Biochemist: The target is a nucleotidyltransferase domain-containing protein from Spirochaetales, possibly just one domain of it. The binder is a nanobody, numbered sequentially along its chain.

Target sequence: MNGSAYVDTEREQAYEALLRERVLSLCAGLPCTIYLFGSRARKQARRSSDFDIGIEGLDAQTFRRLKIALQDWLEESPIPHTIDVIDFSHADPVFVIHVKKDAIIWKKS

Starting nanobody: QVQLVESGGGLVQAGGTLKLSCAASGSTVSDLLMAWYRQAPGKQRELVASILTDGSTIYADSVKGRFTISKDNAENTLYLRMNSLKPEDTAVYYCKAIPIERPGGDGYWGQGTQVTVSS

Modelled complex:
């Protein structure tokens, strides 16, 4: 009993850690700030919840290249969830303000 | 496509009250980040208030304590109640909606409603 429920919780934490390591690696040396937001940042994620990642400080072309690289990597990873990667520099500024209220910063520029 | 129609603007004396409405169609307001913006003559359009799907709100400092944003899911309508109106609140007020699943896409705007506050 303990192993089933507890392992699921530890597994979700391992997924988040693996994703964080990959995002930081892809963005190493870039002048950007990286946020985890949404239900995972609020610690309210359910089993089917996606990861919501915000990136701020990149031009649109660099952002698009990183988003594609991250999504391609995710398909080969053990993570069974999808990811939403949002360009905070070019998203609606009101949306960005709202989601940053509970966001966790993974990297500062 | 989301369509937004504002109403409730008009001429009001300073200190007065108005309630603006923004009727939405093409999507439910429960799926939208919604906001009120305003543009005074010769000024840039500015955020007045916004409300996210979870009910959290943001207000411009100039209107905090005087204006209240709300939405009614049953009527599919966004509201702005404006109390203690001042001449500097004179502007065209616009409703904006952004689907929360596509926050980087183009938002949807209404045509605006004029609010004029006489001194």
């Amino acid at each position: 009993m303990n192993g089933s429920a507890y392992v699921d919780t530890e597994r979700e934490q391992a997924y988040e850690a693996l994703l964080r390591e990959r995002v930081l690696s892809l963005c190493a040396g870039l002048p950007c700030t990286i946020y985890l937001f949404g239900s995972r940042a609020r610690k309210q994620a359910r089993r089917s919840s996606d990861f919501d990642i915000g990136i701020e400080g990149l031009d649109a072309q660099t952002f698009r290249r990183l988003k594609i690289a991250l999504q391609d990597w995710l398909e080969e990873s053990p993570i069974p969830h999808t990811i939403d990667v949002i360009d905070f520099s070019h998203a609606d500024p009101v949306f960005v303000i709202h989601v940053k209220k509970d966001a966790i910063i993974w990297k500062k520029s | 496509q989301v369509q937004l129609v504002e109403s409730g603007g008009g001429l009001v004396q300073a200190g007065g009250t108005l309630k603006l409405s923004c009727a939405a169609s093409g999507s439910t307001v429960s799926d939208l980040l919604m906001a009120w913006y305003r543009q005074a003559p010769g000024k840039q359009r500015e955020l007045v208030a916004s409300i996210l799907t979870d009910g959290s709100t943001i207000y411009a400092d100039s209107v905090k304590g005087r204006f209240t944003i709300s939405k009614d899911n049953a009527e599919n309508t966004l509201y702005l109640r404006m109390n203690s109106l001042k001449p500097e609140d004179t502007a065209v007020y616009y409703c904006k909606a952004i689907p929360i699943e596509r926050p980087g896409g183009d938002g949807y705007w209404g045509q605006g409603t004029q609010v004029t506050v006489s001194s």

Where is the site?

Structural biologist: It centres on the target's stretch from Asp84 to Lys101, which runs through a strand, a loop and a helix. Every structure and binding outcome here is computed, not measured. The starting nanobody has no reliable pose on the target.

Biochemist: Does p.Pro103Met, in CDR3, make a tighter or a looser binder than the start?

Structural biologist: Looser, by prediction. Methionine frees the backbone from proline's ring, but neither version docks convincingly, so contacts cannot explain the result.

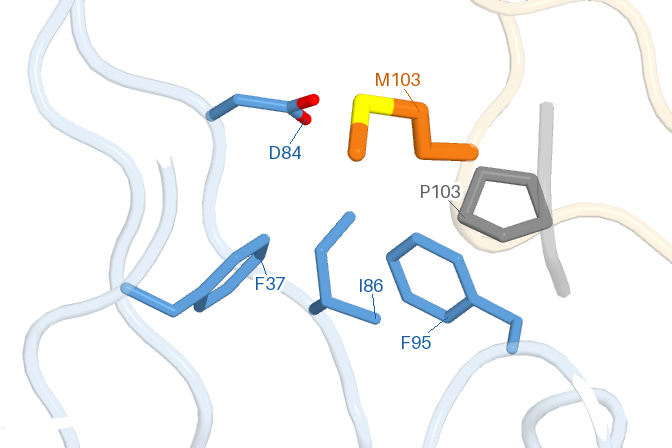
The p.Pro103Met swap with target Phe37, Asp84, Ile86 and Phe95, the old side chain in gray, the new in orange and the target's residues in blue. Here and below, any dashes link polar atoms that lie close in one sampled model; the discussion ignores those that don't recur across predictions.

Biochemist: How do you rate p.Ser50Asp, in CDR2?

Structural biologist: Harmful to predicted binding. A small hydroxyl gives way to a negative charge, and the pose stays uncertain.

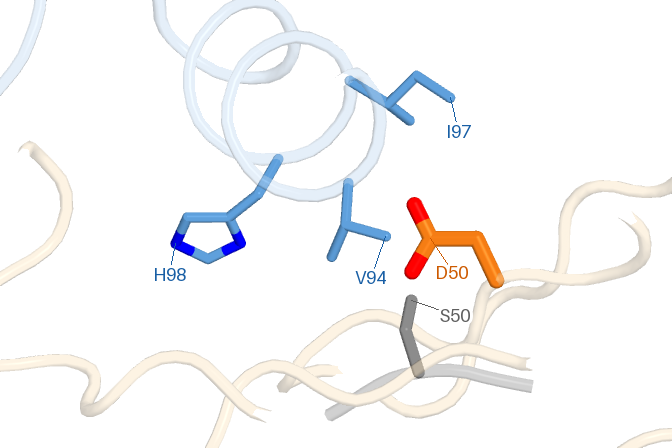
The p.Ser50Asp swap with target Val94, Ile97 and His98.

Biochemist: Does neighbouring p.Ile51Leu hold the target more firmly?

Structural biologist: No, less firmly in the model. Only the side chain's branch point moves, and there is no trustworthy interface to show why that matters.

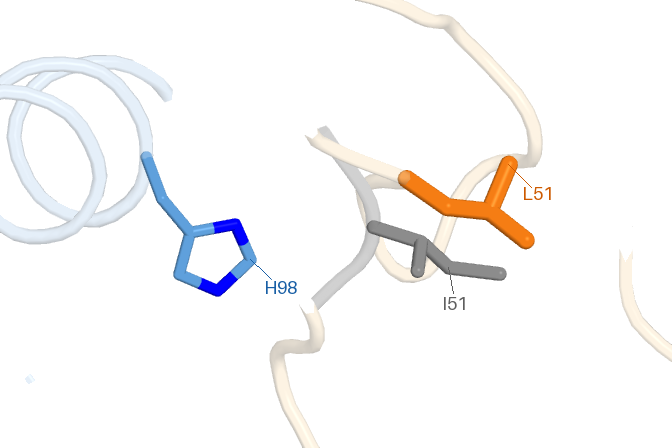
The p.Ile51Leu swap with target His98.

Biochemist: Does p.Ser56Gln/p.Ile100Lys disrupt association?

Structural biologist: Yes, it is predicted to. CDR2 gains a longer polar side chain and CDR3 trades a hydrophobic one for a charge. The pose remains unresolved, and neither swap can be singled out.

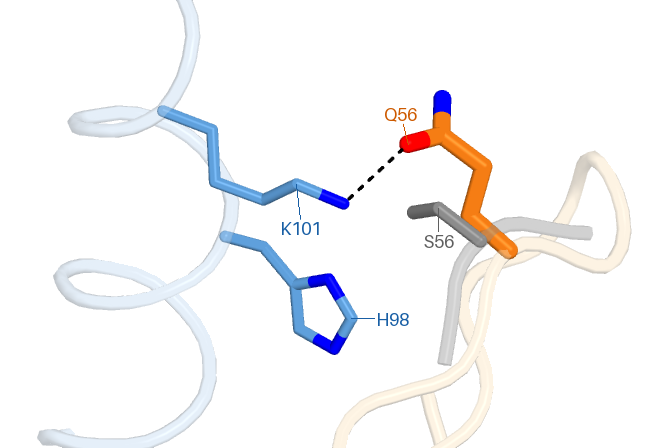
The p.Ser56Gln swap with target His98 and Lys101.

Biochemist: Is p.Lys96Leu, at the base of CDR3, tighter or looser?

Structural biologist: Looser, as computed. It removes a positive charge, though without a settled pose I cannot assign that charge a partner.

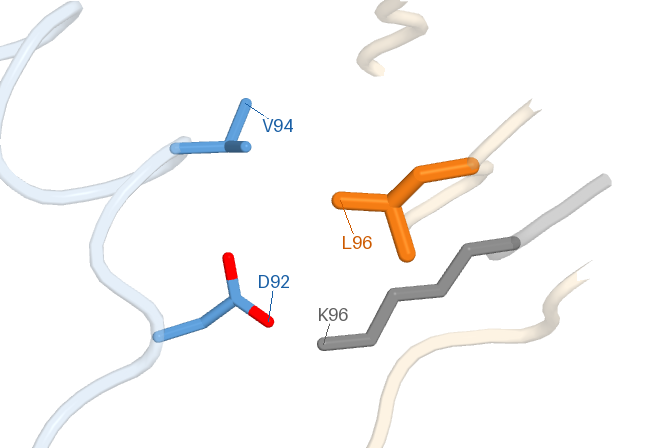
The p.Lys96Leu swap with target Asp92 and Val94.

Biochemist: What is your rating of p.Leu33Tyr/p.Thr57Ile?

Structural biologist: Most likely harmful, says the prediction. An aromatic ring enters CDR1 and a hydroxyl leaves CDR2, with no dependable pose emerging.

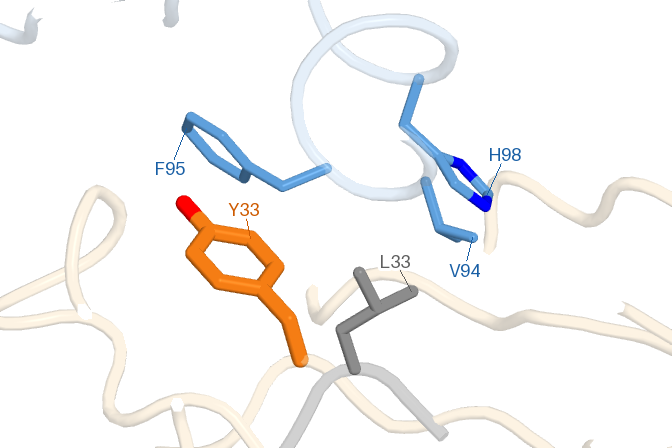
The p.Leu33Tyr swap with target Val94, Phe95 and His98.

Biochemist: Is the target bound more firmly with p.Leu52Gln?

Structural biologist: No, about as firmly in the model. This CDR2 position turns polar, but between two uncertain poses a tie teaches little. The swap is not kept.

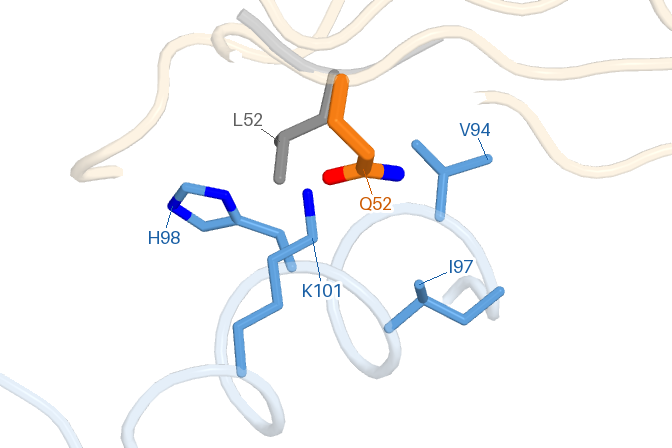
The p.Leu52Gln swap, with the old binder laid onto the new pose, beside target Val94, Ile97, His98 and Lys101.

Biochemist: Does p.Leu33Tyr by itself disrupt association?

Structural biologist: Yes, by prediction. Tyrosine is therefore unfavourable here even without the swap at 57, though no reliable contacts say why.

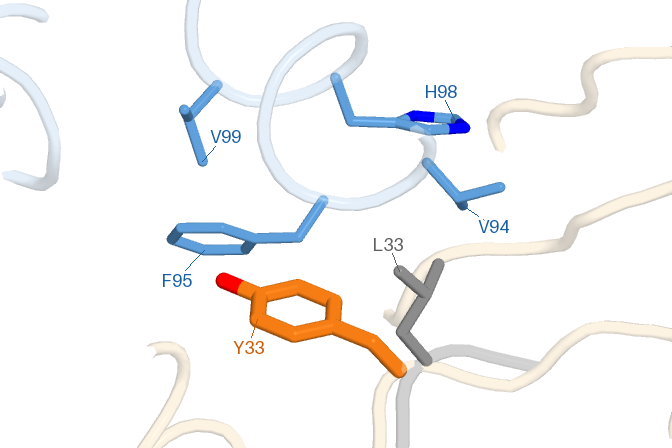
The p.Leu33Tyr swap with target Val94, Phe95, His98 and Val99.

Biochemist: Tighter or looser with p.Ile58Tyr, in CDR2?

Structural biologist: Predicted looser. A large ring replaces a compact branched side chain, and the nanobody still finds no definite placement.

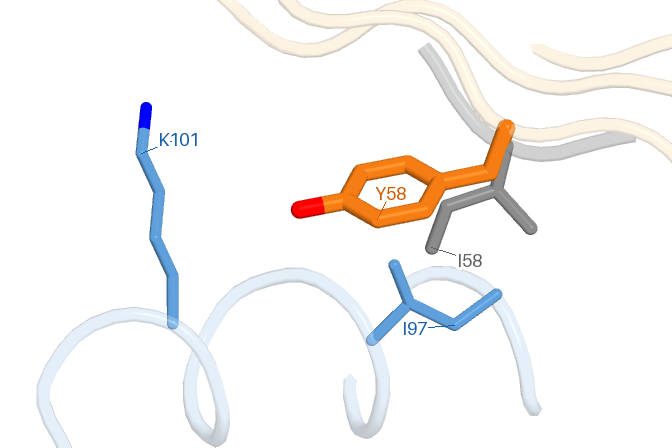
The p.Ile58Tyr swap, with the old binder laid onto the new pose, beside target Ile97 and Lys101.

Biochemist: How would you rate p.Ile98Asn, in CDR3?

Structural biologist: Harmful, as modelled. A polar amide replaces a hydrocarbon, again with no credible pose to interpret. The start remains the best design so far.

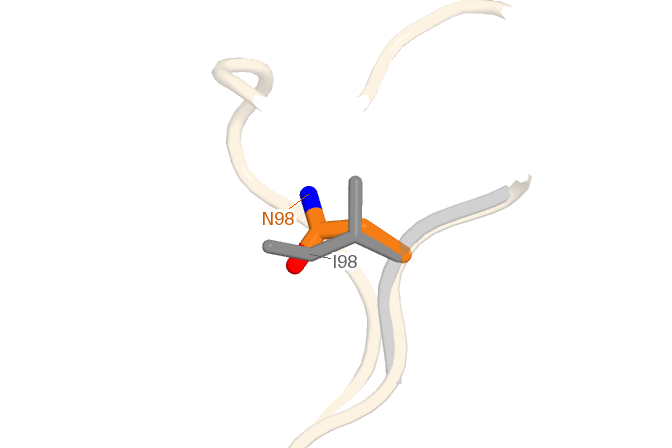
The p.Ile98Asn swap, with the old binder laid onto the new pose and no target residue near enough to draw.

Biochemist: Does p.Glu101Arg, also in CDR3, give a firmer hold?

Structural biologist: Yes, a far firmer one in the prediction, and this mutant becomes the best design so far. The nanobody now has a defined pose, yet its Arg101 makes no consistent target contact, so contacts don't explain the gain. Reversing the charge may suit a site bearing several aspartates.

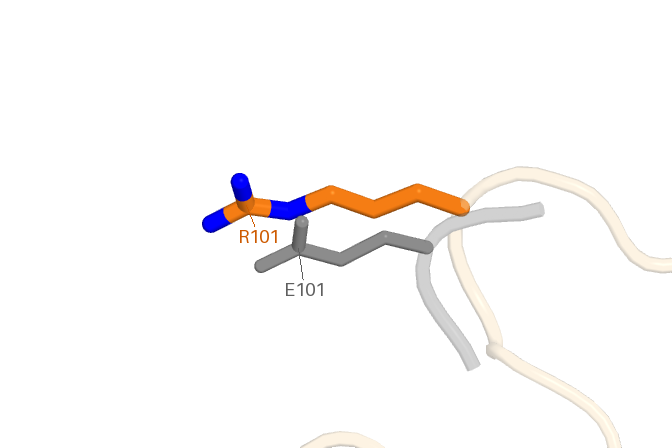
The p.Glu101Arg swap, with no target residue near enough to draw.

Biochemist: With Arg101 carried forward, does p.Ser56Arg disrupt association?

Structural biologist: Yes, severely, in the model. The binder's Ser56 hydrogen-bonds to target His98, and with arginine the pose dissolves. Since glutamine also featured in a losing mutant, I suspect long side chains fit poorly here.

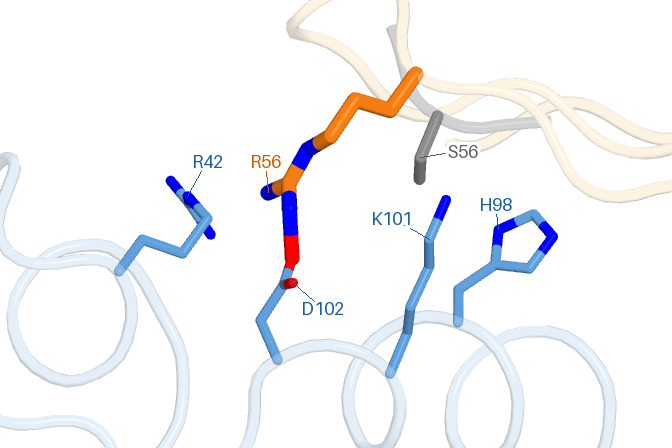
The p.Ser56Arg swap with target Arg42, His98, Lys101 and Asp102.

Biochemist: Is p.Leu33Ile/p.Ile98Leu tighter or looser than the best design so far?

Structural biologist: Much looser, as computed. The binder's Leu33 rests against target Val94, Phe95 and His98, and its Ile98 against target Asp92. The mutant has no reliable pose. Both swaps preserve size and hydrophobicity, so shape probably matters at one or both positions.

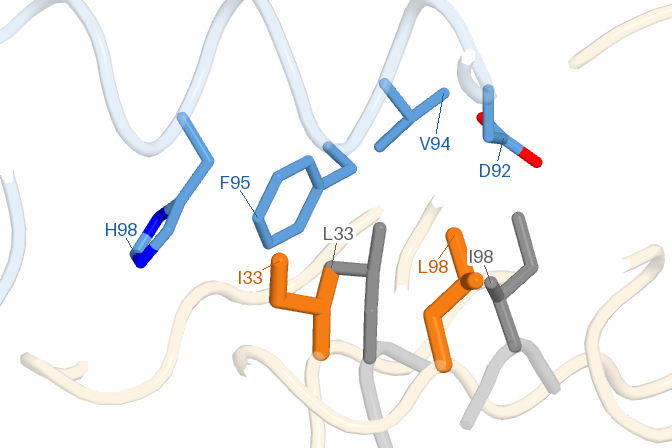
The p.Leu33Ile/p.Ile98Leu swaps with target Asp92, Val94, Phe95 and His98.

Biochemist: How does p.Ile58Val/p.Ile98Val rate?

Structural biologist: Very harmful to predicted binding. The binder's Ile58 spans target Ile97, His98 and Lys101, whereas valine, one carbon shorter, reaches only His98. Binder Val98 still meets target Asp92. Lost packing at 58 is a plausible cause, but the swaps are not separated.

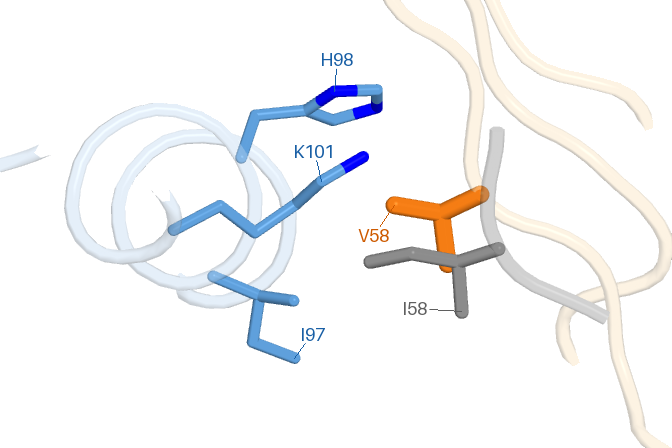
The p.Ile58Val swap with target Ile97, His98 and Lys101.

Biochemist: Is the target held more firmly with p.Pro103Phe?

Structural biologist: No, far less firmly, by prediction. The binder's Pro103 nestles against target Ile86, Ala91 and Phe95, and its backbone hydrogen-bonds to that of target Asp92. With phenylalanine the pose becomes uncertain. Proline probably supplies both a compact fit and a constrained loop, which methionine would not offer either.

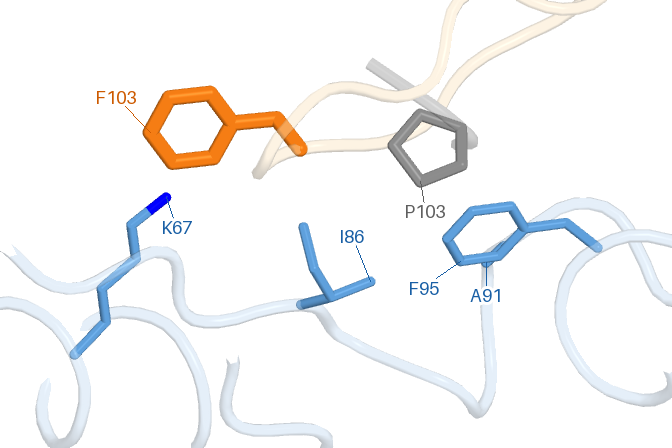
The p.Pro103Phe mutant laid onto the earlier design's pose, with target Lys67, Ile86, Ala91 and Phe95.

Biochemist: Does p.Ser56Gly/p.Gly104Tyr disrupt association?

Structural biologist: No, it is predicted to promote it greatly, and this is now the best design so far. In CDR3, Gly104 only grazes target His90 and Ala91. Tyrosine lies against both, reaches target Ile86 and Asp87, and hydrogen-bonds to the Asp87 backbone.

In CDR2, Gly56 gives up serine's bond and just brushes target His98 and Lys101, but binder Gly55 gains a backbone hydrogen bond to His98. Binder Asp54 exchanges its salt bridge with target Arg42 for a backbone hydrogen bond, and no longer sits close to the like-charged target Asp102. Glycine may let that loop settle while tyrosine adds buried surface, though their shares are unknown.

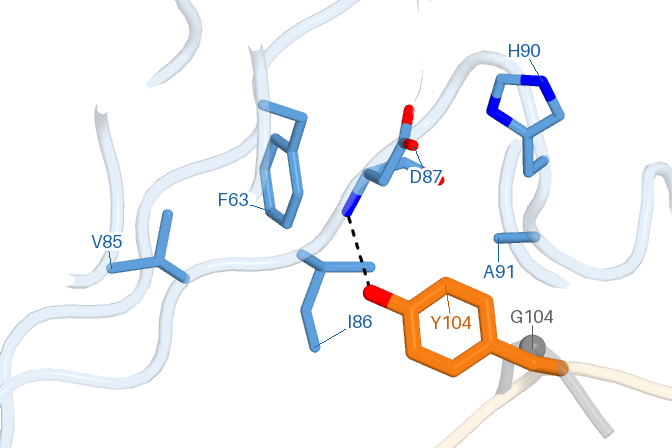
The p.Gly104Tyr swap with target Ile86, Asp87, His90 and Ala91.

Biochemist: Keeping both of those, is p.Ser50Pro/p.Pro103Leu tighter or looser?

Structural biologist: Far looser in the model, with no dependable pose left. Proline at 50 lacks the hydroxyl that bonds to target His98, and leucine replaces the ring seated against target Ile86, Ala91 and Phe95. Either could be responsible.

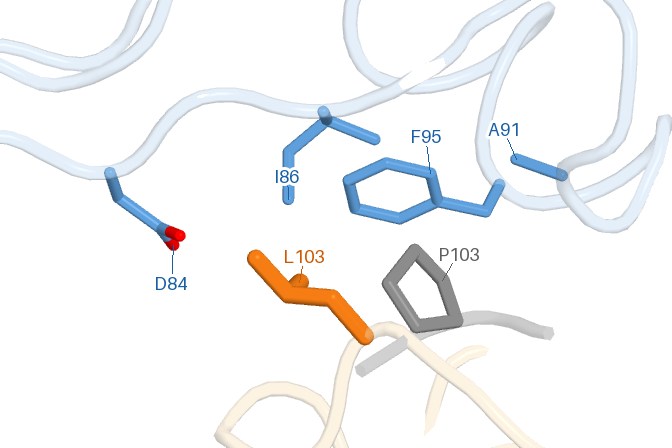
The p.Pro103Leu swap with target Asp84, Ile86, Ala91 and Phe95.

Biochemist: How do you rate p.Ile98Lys/p.Pro103Ile?

Structural biologist: Strongly harmful, as predicted, even though binder Lys98 keeps its packing on target Asp92 and adds a salt bridge to it. Binder Ile103 retains the backbone bond and touches target Ala91, Asp92 and Phe95, but misses Ile86.

Elsewhere, binder Leu33 and Gly55 lose their contacts with target His98, Leu52 picks up target Phe95, and Asp54 reverts from backbone bond to salt bridge with target Arg42. I infer that the whole interface shifts, and the added salt bridges do not compensate.

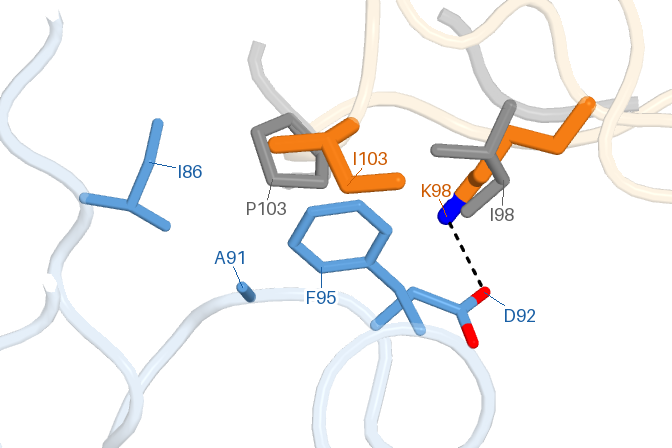
The p.Ile98Lys/p.Pro103Ile swaps with target Ile86, Ala91, Asp92 and Phe95.

Biochemist: Does p.Tyr104Phe leave the target more firmly bound?

Structural biologist: No, less firmly, as computed. Phenylalanine keeps target His90 and Ala91 but loses Ile86 and Asp87, hydrogen bond included. Binder Asp54 gains packing and a salt bridge with target Arg42, without making up the loss. Only a hydroxyl is removed, so it probably anchors the ring against the target's strand.

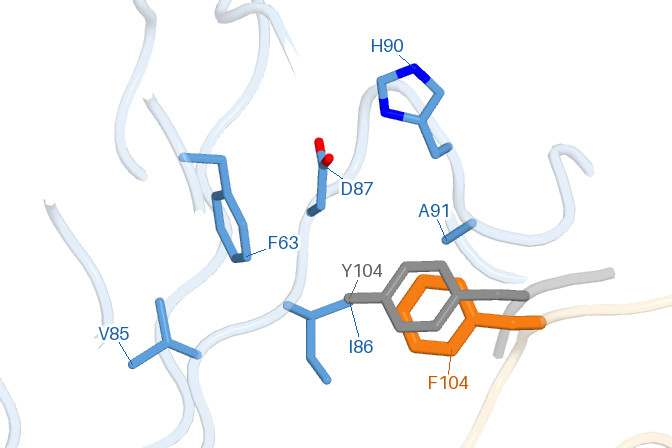
The p.Tyr104Phe swap with target Ile86, Asp87, His90 and Ala91.

Biochemist: Which design is best overall?

Structural biologist: The p.Ser56Gly/p.Glu101Arg/p.Gly104Tyr mutant, with a confidently modelled interface and far better predicted binding than the start.

Final nanobody: QVQLVESGGGLVQAGGTLKLSCAASGSTVSDLLMAWYRQAPGKQRELVASILTDGGTIYADSVKGRFTISKDNAENTLYLRMNSLKPEDTAVYYCKAIPIRRPYGDGYWGQGTQVTVSS

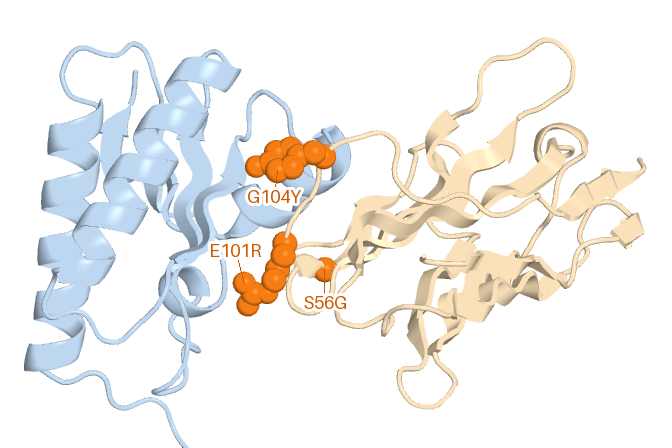
The whole final complex, with the target pale blue, the binder pale orange and side chains that differ from the start as orange spheres.

Biochemist: So what does this target want from a binder?

Structural biologist: Along the target's strand and loop, the predictions favour a compact, rigid proline at binder position 103 and a tyrosine at 104, whose ring packs while its hydroxyl appears to bond to the Asp87 backbone.

On the target's helix, from Val94 to Lys101, they favour well-fitted aliphatic side chains: binder Leu33 and Ile58, supported by Leu47, Leu52 and Ile100. Target His98 is a hub, hydrogen-bonded by binder Ser50 and the Gly55 backbone, with position 56 best kept small.

Positive charge suits the acidic spots: in the final model, binder Lys96 pairs with target Asp92, which binder Ile98 also packs against, and binder Arg101 pairs with target Asp50.

The predictions argue against glutamate at binder position 101, long side chains at 56, replacing Pro103 and removing the Tyr104 hydroxyl. They also caution against reshaping positions 33, 58 and 98, even conservatively, and against trading packing and backbone hydrogen bonds for an extra salt bridge.